User: The target is a bacterial NADH:ubiquinone oxidoreductase intermediate-associated protein 30 domain-containing protein.

Target sequence: MQATSTLLIDDFSGEQGTSAIGTEWRLFTDRVMGGVSDATSSFETIEGRRCLRLRGRVSLENNGGFIQVALPLAQGGRPFDASEFKGVRVWVRGNGKTYQIHLRTAQTRLPWQYFSAAFDSTALWRPVDLPFDGFKPENLQGKLDARGLQRIAVVAIGEEFEADVAVSRLEFYR

Starting minibinder: QKFAFIKKKLAKVKKYLRRTFKGKKAKKLAESLDDAFEFLKFDFGDNITIEDFEASIKVIFKNNGVKPIDFKDIFEQ

Modelled complex:
Amino acid sequence: MQATSTLLIDDFSGEQGTSAIGTEWRLFTDRVMGGVSDATSSFETIEGRRCLRLRGRVSLENNGGFIQVALPLAQGGRPFDASEFKGVRVWVRGNGKTYQIHLRTAQTRLPWQYFSAAFDSTALWRPVDLPFDGFKPENLQGKLDARGLQRIAVVAIGEEFEADVAVSRLEFYR
Amino acid sequence: QKFAFIKKKLAKVKKYLRRTFKGKKAKKLAESLDDAFEFLKFDFGDNITIEDFEASIKVIFKNNGVKPIDFKDIFEQ
């Protein structure tokens, strides 16, 4: 038996919004820290690919500035050990704006603490590889420890803009 | 269970907000607290701490122009 080169996180083939790893996607906004951004999310088929679409208006008011769709990487807040992988690969499309993948761990206790990597979007579906060693800490010290990942999110953040981004597949790659 | 204890604290903070602020502001702050609690629960499940919760309250209050509070005044009433 040969080991696979990747591990699927989700491809949105489930009919209940349950991810391929058995956890559930959830929408959050900067309301978690008192902000006023608005967002919706929807499971759709765009250009033949099932996906999760995040739309909304990012506002910096009240020291906010983000909207996101997030997925636990294991049940019950347990860490997931991704240390055998090099990073995350995501298939994305959007409205030409820049978005981020956020990873959270036991070190990221509060909403404004995370590890991030940016990607640009286009109107065409494309894969983007985001190596773990390219993720940067925000509002905390230290480097990402891939042995204890708790959450992955697709995030619109950092400036006022209209967000429209979709993800059709996420996986850990070697 | 820390989760049940923190849920009780959330209820007390919401009661404080209803007593201290009226109308829209109390509702807006309460919604932010609910979202913050769910955000922490989403990451940590039953392992969220009172310190995490208190830090979230402080930031929400600061971002909405609410003066710092002494949590003893809220939690011991």

All structures and binding effects here are computed predictions, not measurements.

What happens when the binder takes E38D, F44Y and D52A together?

Reply: The variant is predicted to leave binding about the same and is not kept. Asp38 preserves the salt bridge to the target's Arg26. Tyr44 trades contact with the target's Arg109 and Gln150 for a hydrogen bond to the Thr108 backbone. Ala52 gives up the salt bridge to Arg109, which may therefore be dispensable.

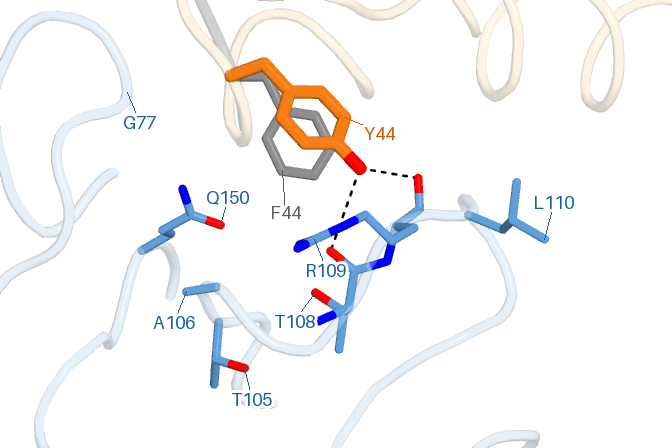
F44Y near the target's Thr108, Arg109 and Gln150, with the old side chain gray, the new one orange and target residues blue. Each close-up shows one of several predicted models, with close polar atoms joined by dashes; the discussion ignores those that don't recur across predictions.

User: And D52E alone?

Reply: It is predicted to be harmless, without a gain, so Asp52 stays. The longer glutamate still pairs with the target's Arg109 and also reaches Leu110.

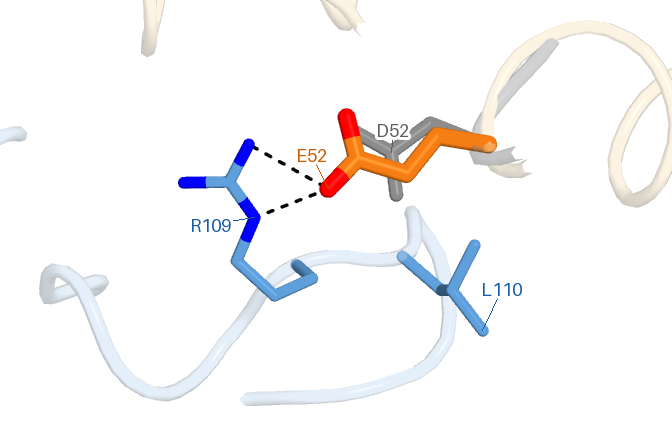
D52E beside the target's Arg109 and Leu110.

User: What does F39V do?

Reply: It is predicted to diminish binding sharply and is dropped. Phe39, on the binder's second helix, lies against the target's Phe28, Val32, Arg104, Pro111 and Arg151, and its backbone hydrogen-bonds to Arg151. Valine reaches only Phe28 and Val32, probably leaving much of this pocket empty.

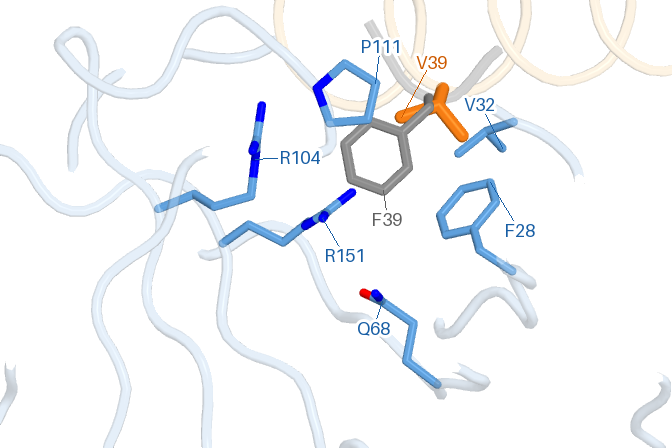
F39V among the target's Phe28, Val32, Arg104, Pro111 and Arg151.

User: How about I48L, in a binder loop?

Reply: That change is predicted to be harmful, so Ile48 stays. Isoleucine has no lasting contact with the target, and leucine only grazes the target's Arg109. The contacts don't explain the loss.

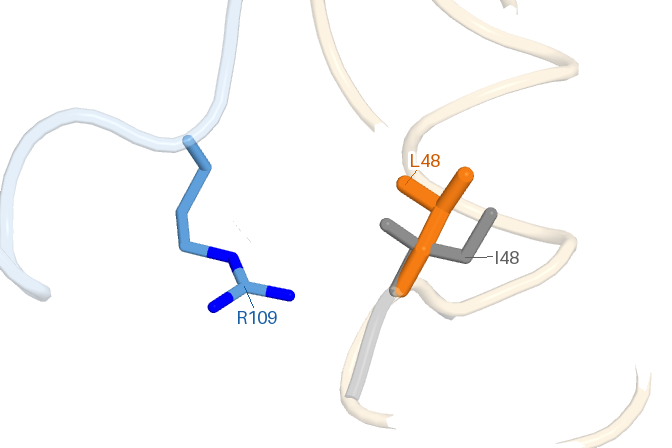
I48L near the target's Arg109.

User: What if F39V comes with D35N and E38D?

Reply: The prediction is a large loss of binding, and the variant is discarded. No reliable bound arrangement emerges, so new contacts can't be read. F39V is the likeliest cause, given its effect alone, though Asn35 also lacks the charge that paired with the target's Arg31.

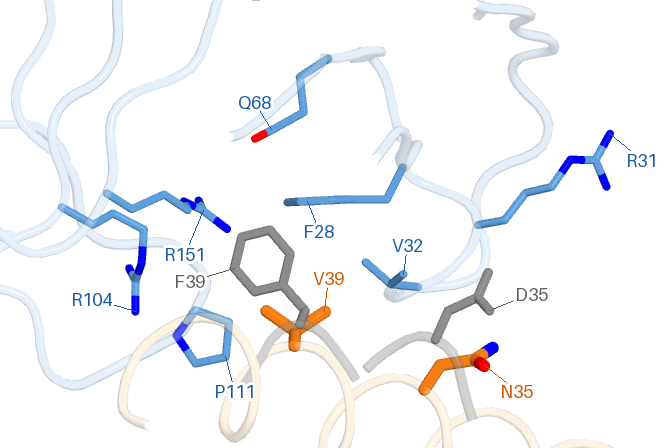
F39V and D35N with the target's Phe28, Arg31, Val32 and Arg104.

User: And S32H, D35E and E38T?

Reply: Together they are predicted to make little difference and are not adopted. His32 keeps serine's hydrogen bond to the target's Arg31 backbone and adds contact with Gly34. The binder's salt bridges to Arg31 and Arg26 disappear, while Thr38 rests against the target's Arg26 and Phe28. Those charge pairs seem replaceable.

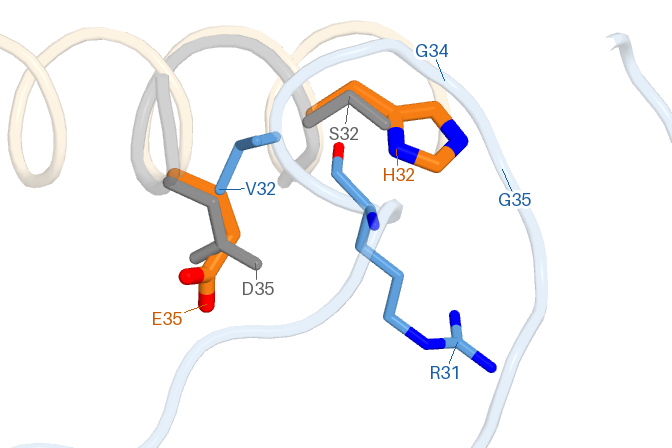
S32H and D35E by the target's Arg31, Val32 and Gly34.

User: What about D35L, E38V and N63T?

Reply: This combination is predicted to be very harmful and is dropped. Leu35 and Val38 still touch the target but cannot form salt bridges. On the binder's third helix, Thr63 loses asparagine's hydrogen bonds to the backbone of the target's Met33 and Asn62. Since the previous variant tolerates losing those salt bridges, position 63 is a suspect, though it isn't isolated here.

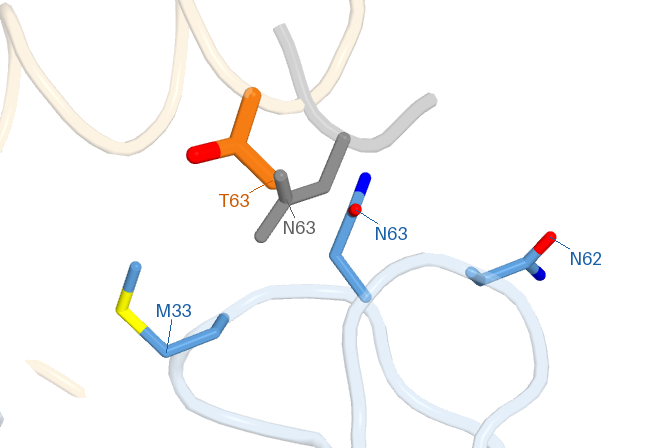
N63T facing the target's Met33, Asn62 and Asn63.

User: How does F42M fare?

Reply: It is predicted to boost binding, and the variant becomes the parent sequence. Met42 keeps phenylalanine's contacts with the target's Arg26, Phe28, Ala70, Pro72 and Arg151, losing only Leu71. The binder's neighboring Asp43 gains a backbone hydrogen bond to the target's Gln150. A flexible hydrophobic chain may fit this surface more comfortably than a rigid ring.

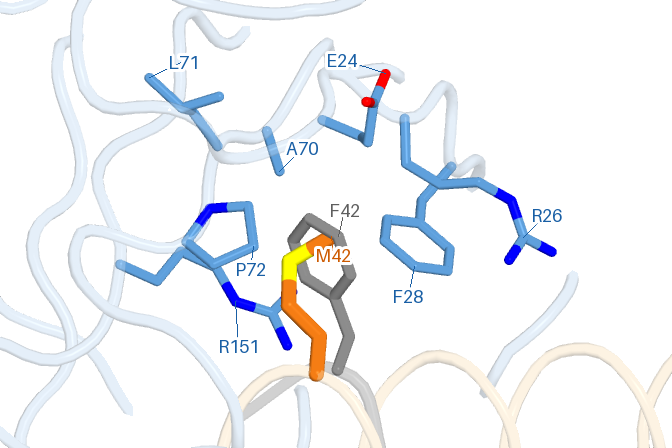
F42M against the target's Arg26, Phe28, Ala70, Leu71, Pro72 and Arg151.

User: What do A36L, F44I and D52F do to that parent?

Reply: They are predicted to diminish binding and are not kept. Leu36 only brushes the target's Val32, where alanine sat snugly. Ile44 shifts from the target's Arg109 to Gly77 and Arg78, and Phe52 touches Arg109 and Leu110 without a salt bridge. Poorer fit may be responsible, but no single change can be blamed.

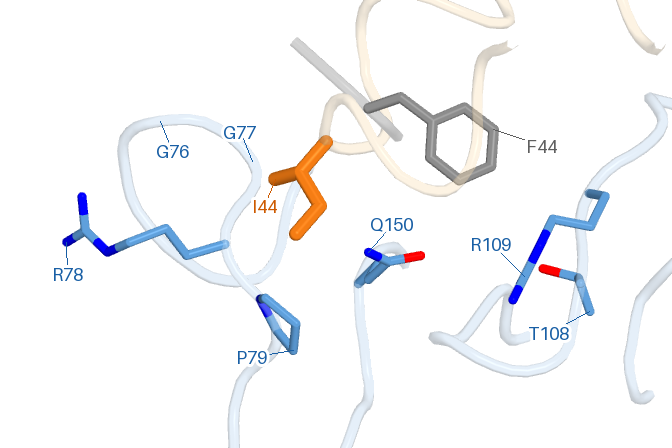
F44I near the target's Gly77, Arg78 and Arg109.

User: And N63M by itself?

Reply: The predicted effect is harmful, so the binder keeps Asn63. Methionine touches the target's Met33 and Asn63 but loses the hydrogen bonds to the Met33 and Asn62 backbone. As with threonine, this suggests the site needs asparagine's amide to pair with exposed backbone.

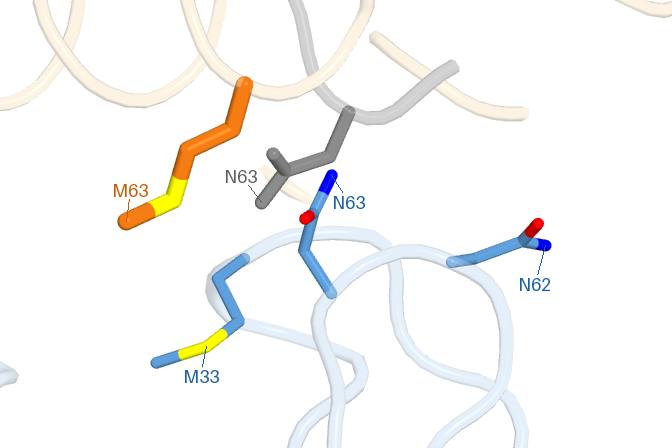
N63M beside the target's Met33, Asn62 and Asn63.

User: What about T49L, A55E and S56T?

Reply: The set is predicted to be helpful and joins F42M in the parent sequence. Leu49, in a binder loop, settles against the target's Arg109, which threonine only skimmed. On the third helix, Glu55 extends beyond the target's Leu110 to Trp112, and Thr56 makes firmer contact with Pro111 than serine did. Fuller coverage of this largely hydrophobic target loop probably helps, although the credit can't be divided.

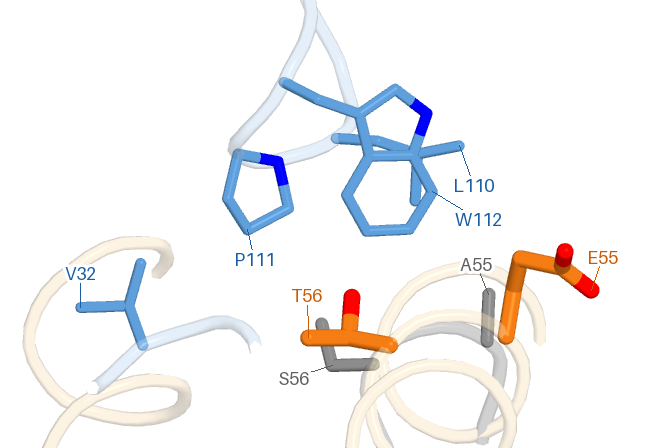
S56T and A55E along the target's Leu110, Pro111 and Trp112.

User: From there, what do E31I, D52F and E55F give?

Reply: Binding is predicted to diminish, so the parent sequence stands. The new side chains touch the same target residues as before, but Ile31 loses the salt bridge to Arg31 and Phe52 the one to Arg109. Each bridge has been lost before without evident cost, so losing both, or the added bulk, may be the trouble.

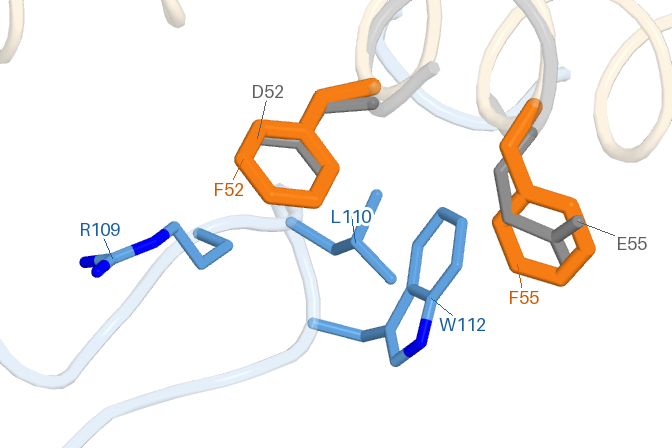
D52F and E55F by the target's Arg109, Leu110 and Trp112.

User: And E31R alone?

Reply: It is predicted to be harmless but no improvement, so Glu31 stays. The new arginine still touches the target's Arg31, with like charges now close together in place of a salt bridge. Charge at this position seems to matter little.

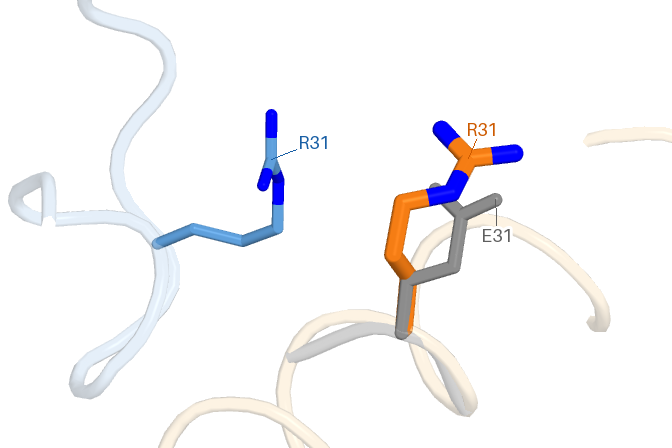
E31R next to the target's Arg31.

User: How do E38Q, F39I and D43R fare?

Reply: They are predicted to diminish binding severely and are discarded. The variant has no trustworthy modelled placement on the target. It removes the Phe39 ring and the charge facing the target's Arg26, and puts a positive residue where Asp43 paired with the target's Arg104 and Arg151. Repulsion is plausible, but losing the ring might suffice.

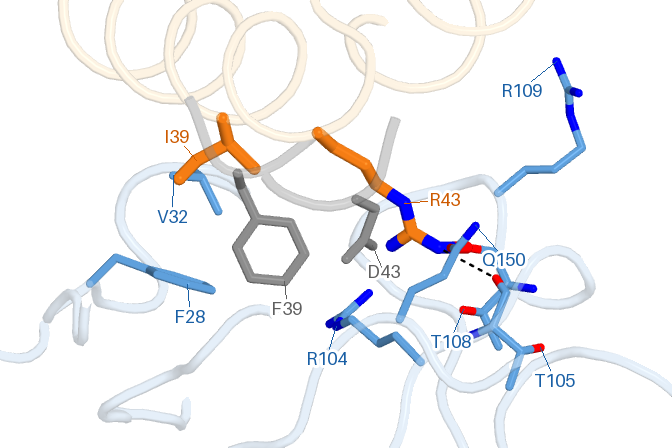
D43R and F39I near the target's Phe28, Val32, Arg104 and Gln150.

User: What about E51K?

Reply: Predicted binding is essentially unchanged, and Glu51 remains. Neither side chain makes lasting contact with the target from this spot on the third helix, which probably explains why reversing the charge is tolerated.

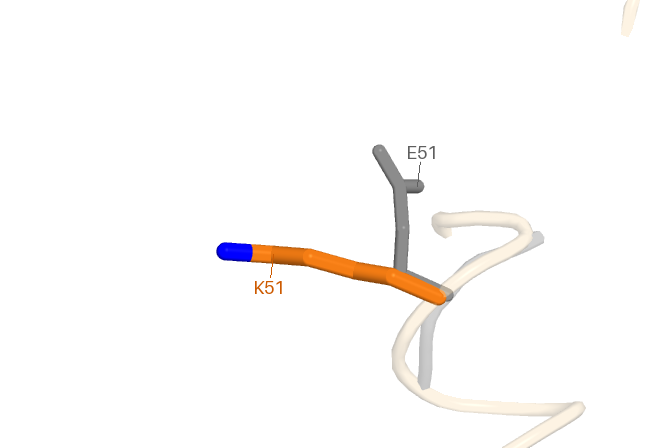
E51K, with no target residue close enough to be drawn.

User: And K25M, E31R and F44Y together?

Reply: The trio is predicted to be neutral and is not carried forward. Position 25 stays off the interface, and the binder's Arg31 again meets a like charge. Tyr44 keeps contact with the target's Arg109 and adds hydrogen bonds to the Thr108 and Arg109 backbone, with no net benefit.

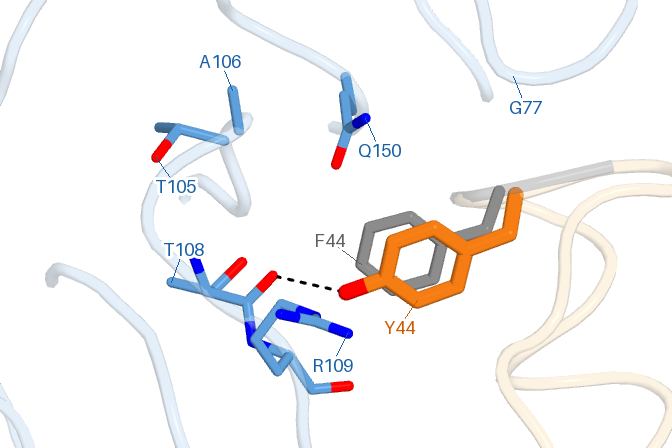
F44Y beside the target's Thr108 and Arg109.

User: What does F39L do?

Reply: It is predicted to be very harmful, so Phe39 stays. Like valine, leucine touches the target's Phe28 and Val32 but misses Arg104, Pro111 and Arg151. Hydrophobicity alone seems insufficient here: a flat aromatic ring reaches farther and can lie against arginine side chains.

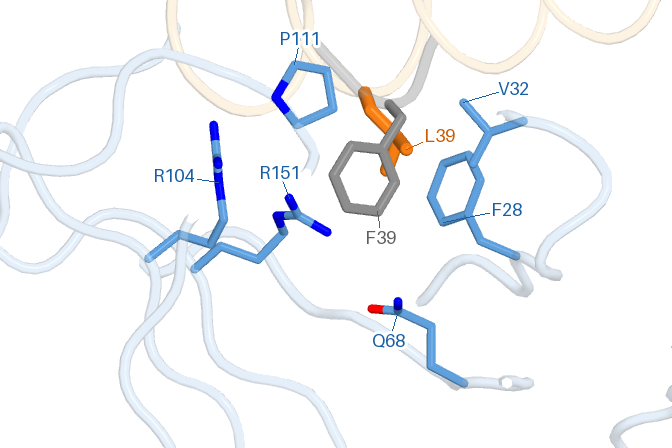
F39L among the target's Phe28, Val32, Arg104, Pro111 and Arg151.

User: How about K8R, E31R and F44Y?

Reply: These are predicted to be harmless, with no advantage, and the parent sequence holds. Position 8, on the first helix, stays clear of the target. The binder's Arg31 touches the target's Arg31 without a salt bridge, while Tyr44 stays against the target's Arg109 and hydrogen-bonds to the Thr108 backbone.

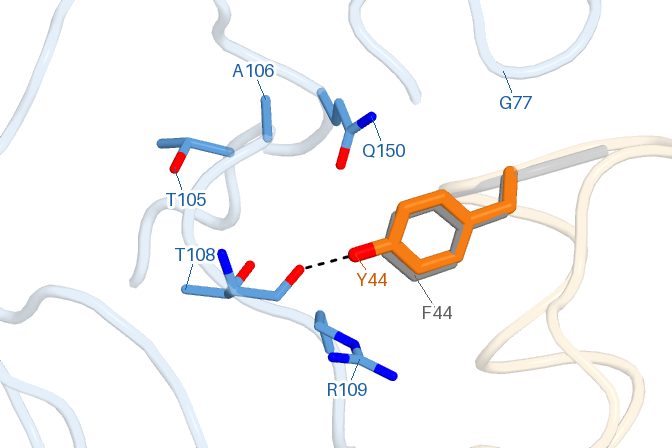
F44Y with the target's Thr108, Arg109 and Gln150.

User: Which design is best overall, and what does this target want?

Reply: The best carries F42M, T49L, A55E and S56T, and is predicted to bind far better than the start.

Final sequence: QKFAFIKKKLAKVKKYLRRTFKGKKAKKLAESLDDAFEFLKMDFGDNILIEDFEETIKVIFKNNGVKPIDFKDIFEQ

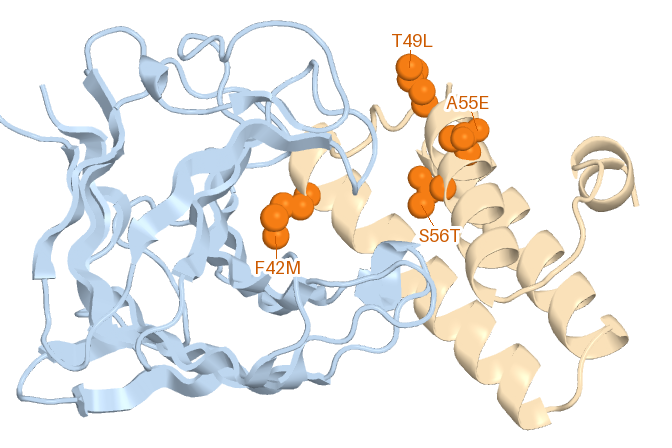
The final complex, with the target pale blue, the binder pale orange and side chains that differ from the start as orange spheres.

The predictions favor a binder anchored by its second and third helices. Position 39 wants phenylalanine, spanning the target's Phe28, Val32, Pro111 and nearby arginines, and position 42 prefers flexible methionine to a ring. Asn63 supplies hydrogen bonds to the target's backbone at Met33 and Asn62. Leu49, Glu55 and Thr56 are favored as a group for covering the target's loop from Arg109 to Trp112. Asp43 suits the target's Arg104 and Arg151, though it is never changed alone.

The salt bridges from binder positions 31, 35, 38 and 52 look more negotiable, and position 44 accepts phenylalanine or tyrosine. The predictions argue against smaller aliphatic residues at 39, giving up the amide at 63 and leucine at 48. With less certainty, they also disfavor arginine at 43 and swapping several interface acids for hydrophobic residues at once.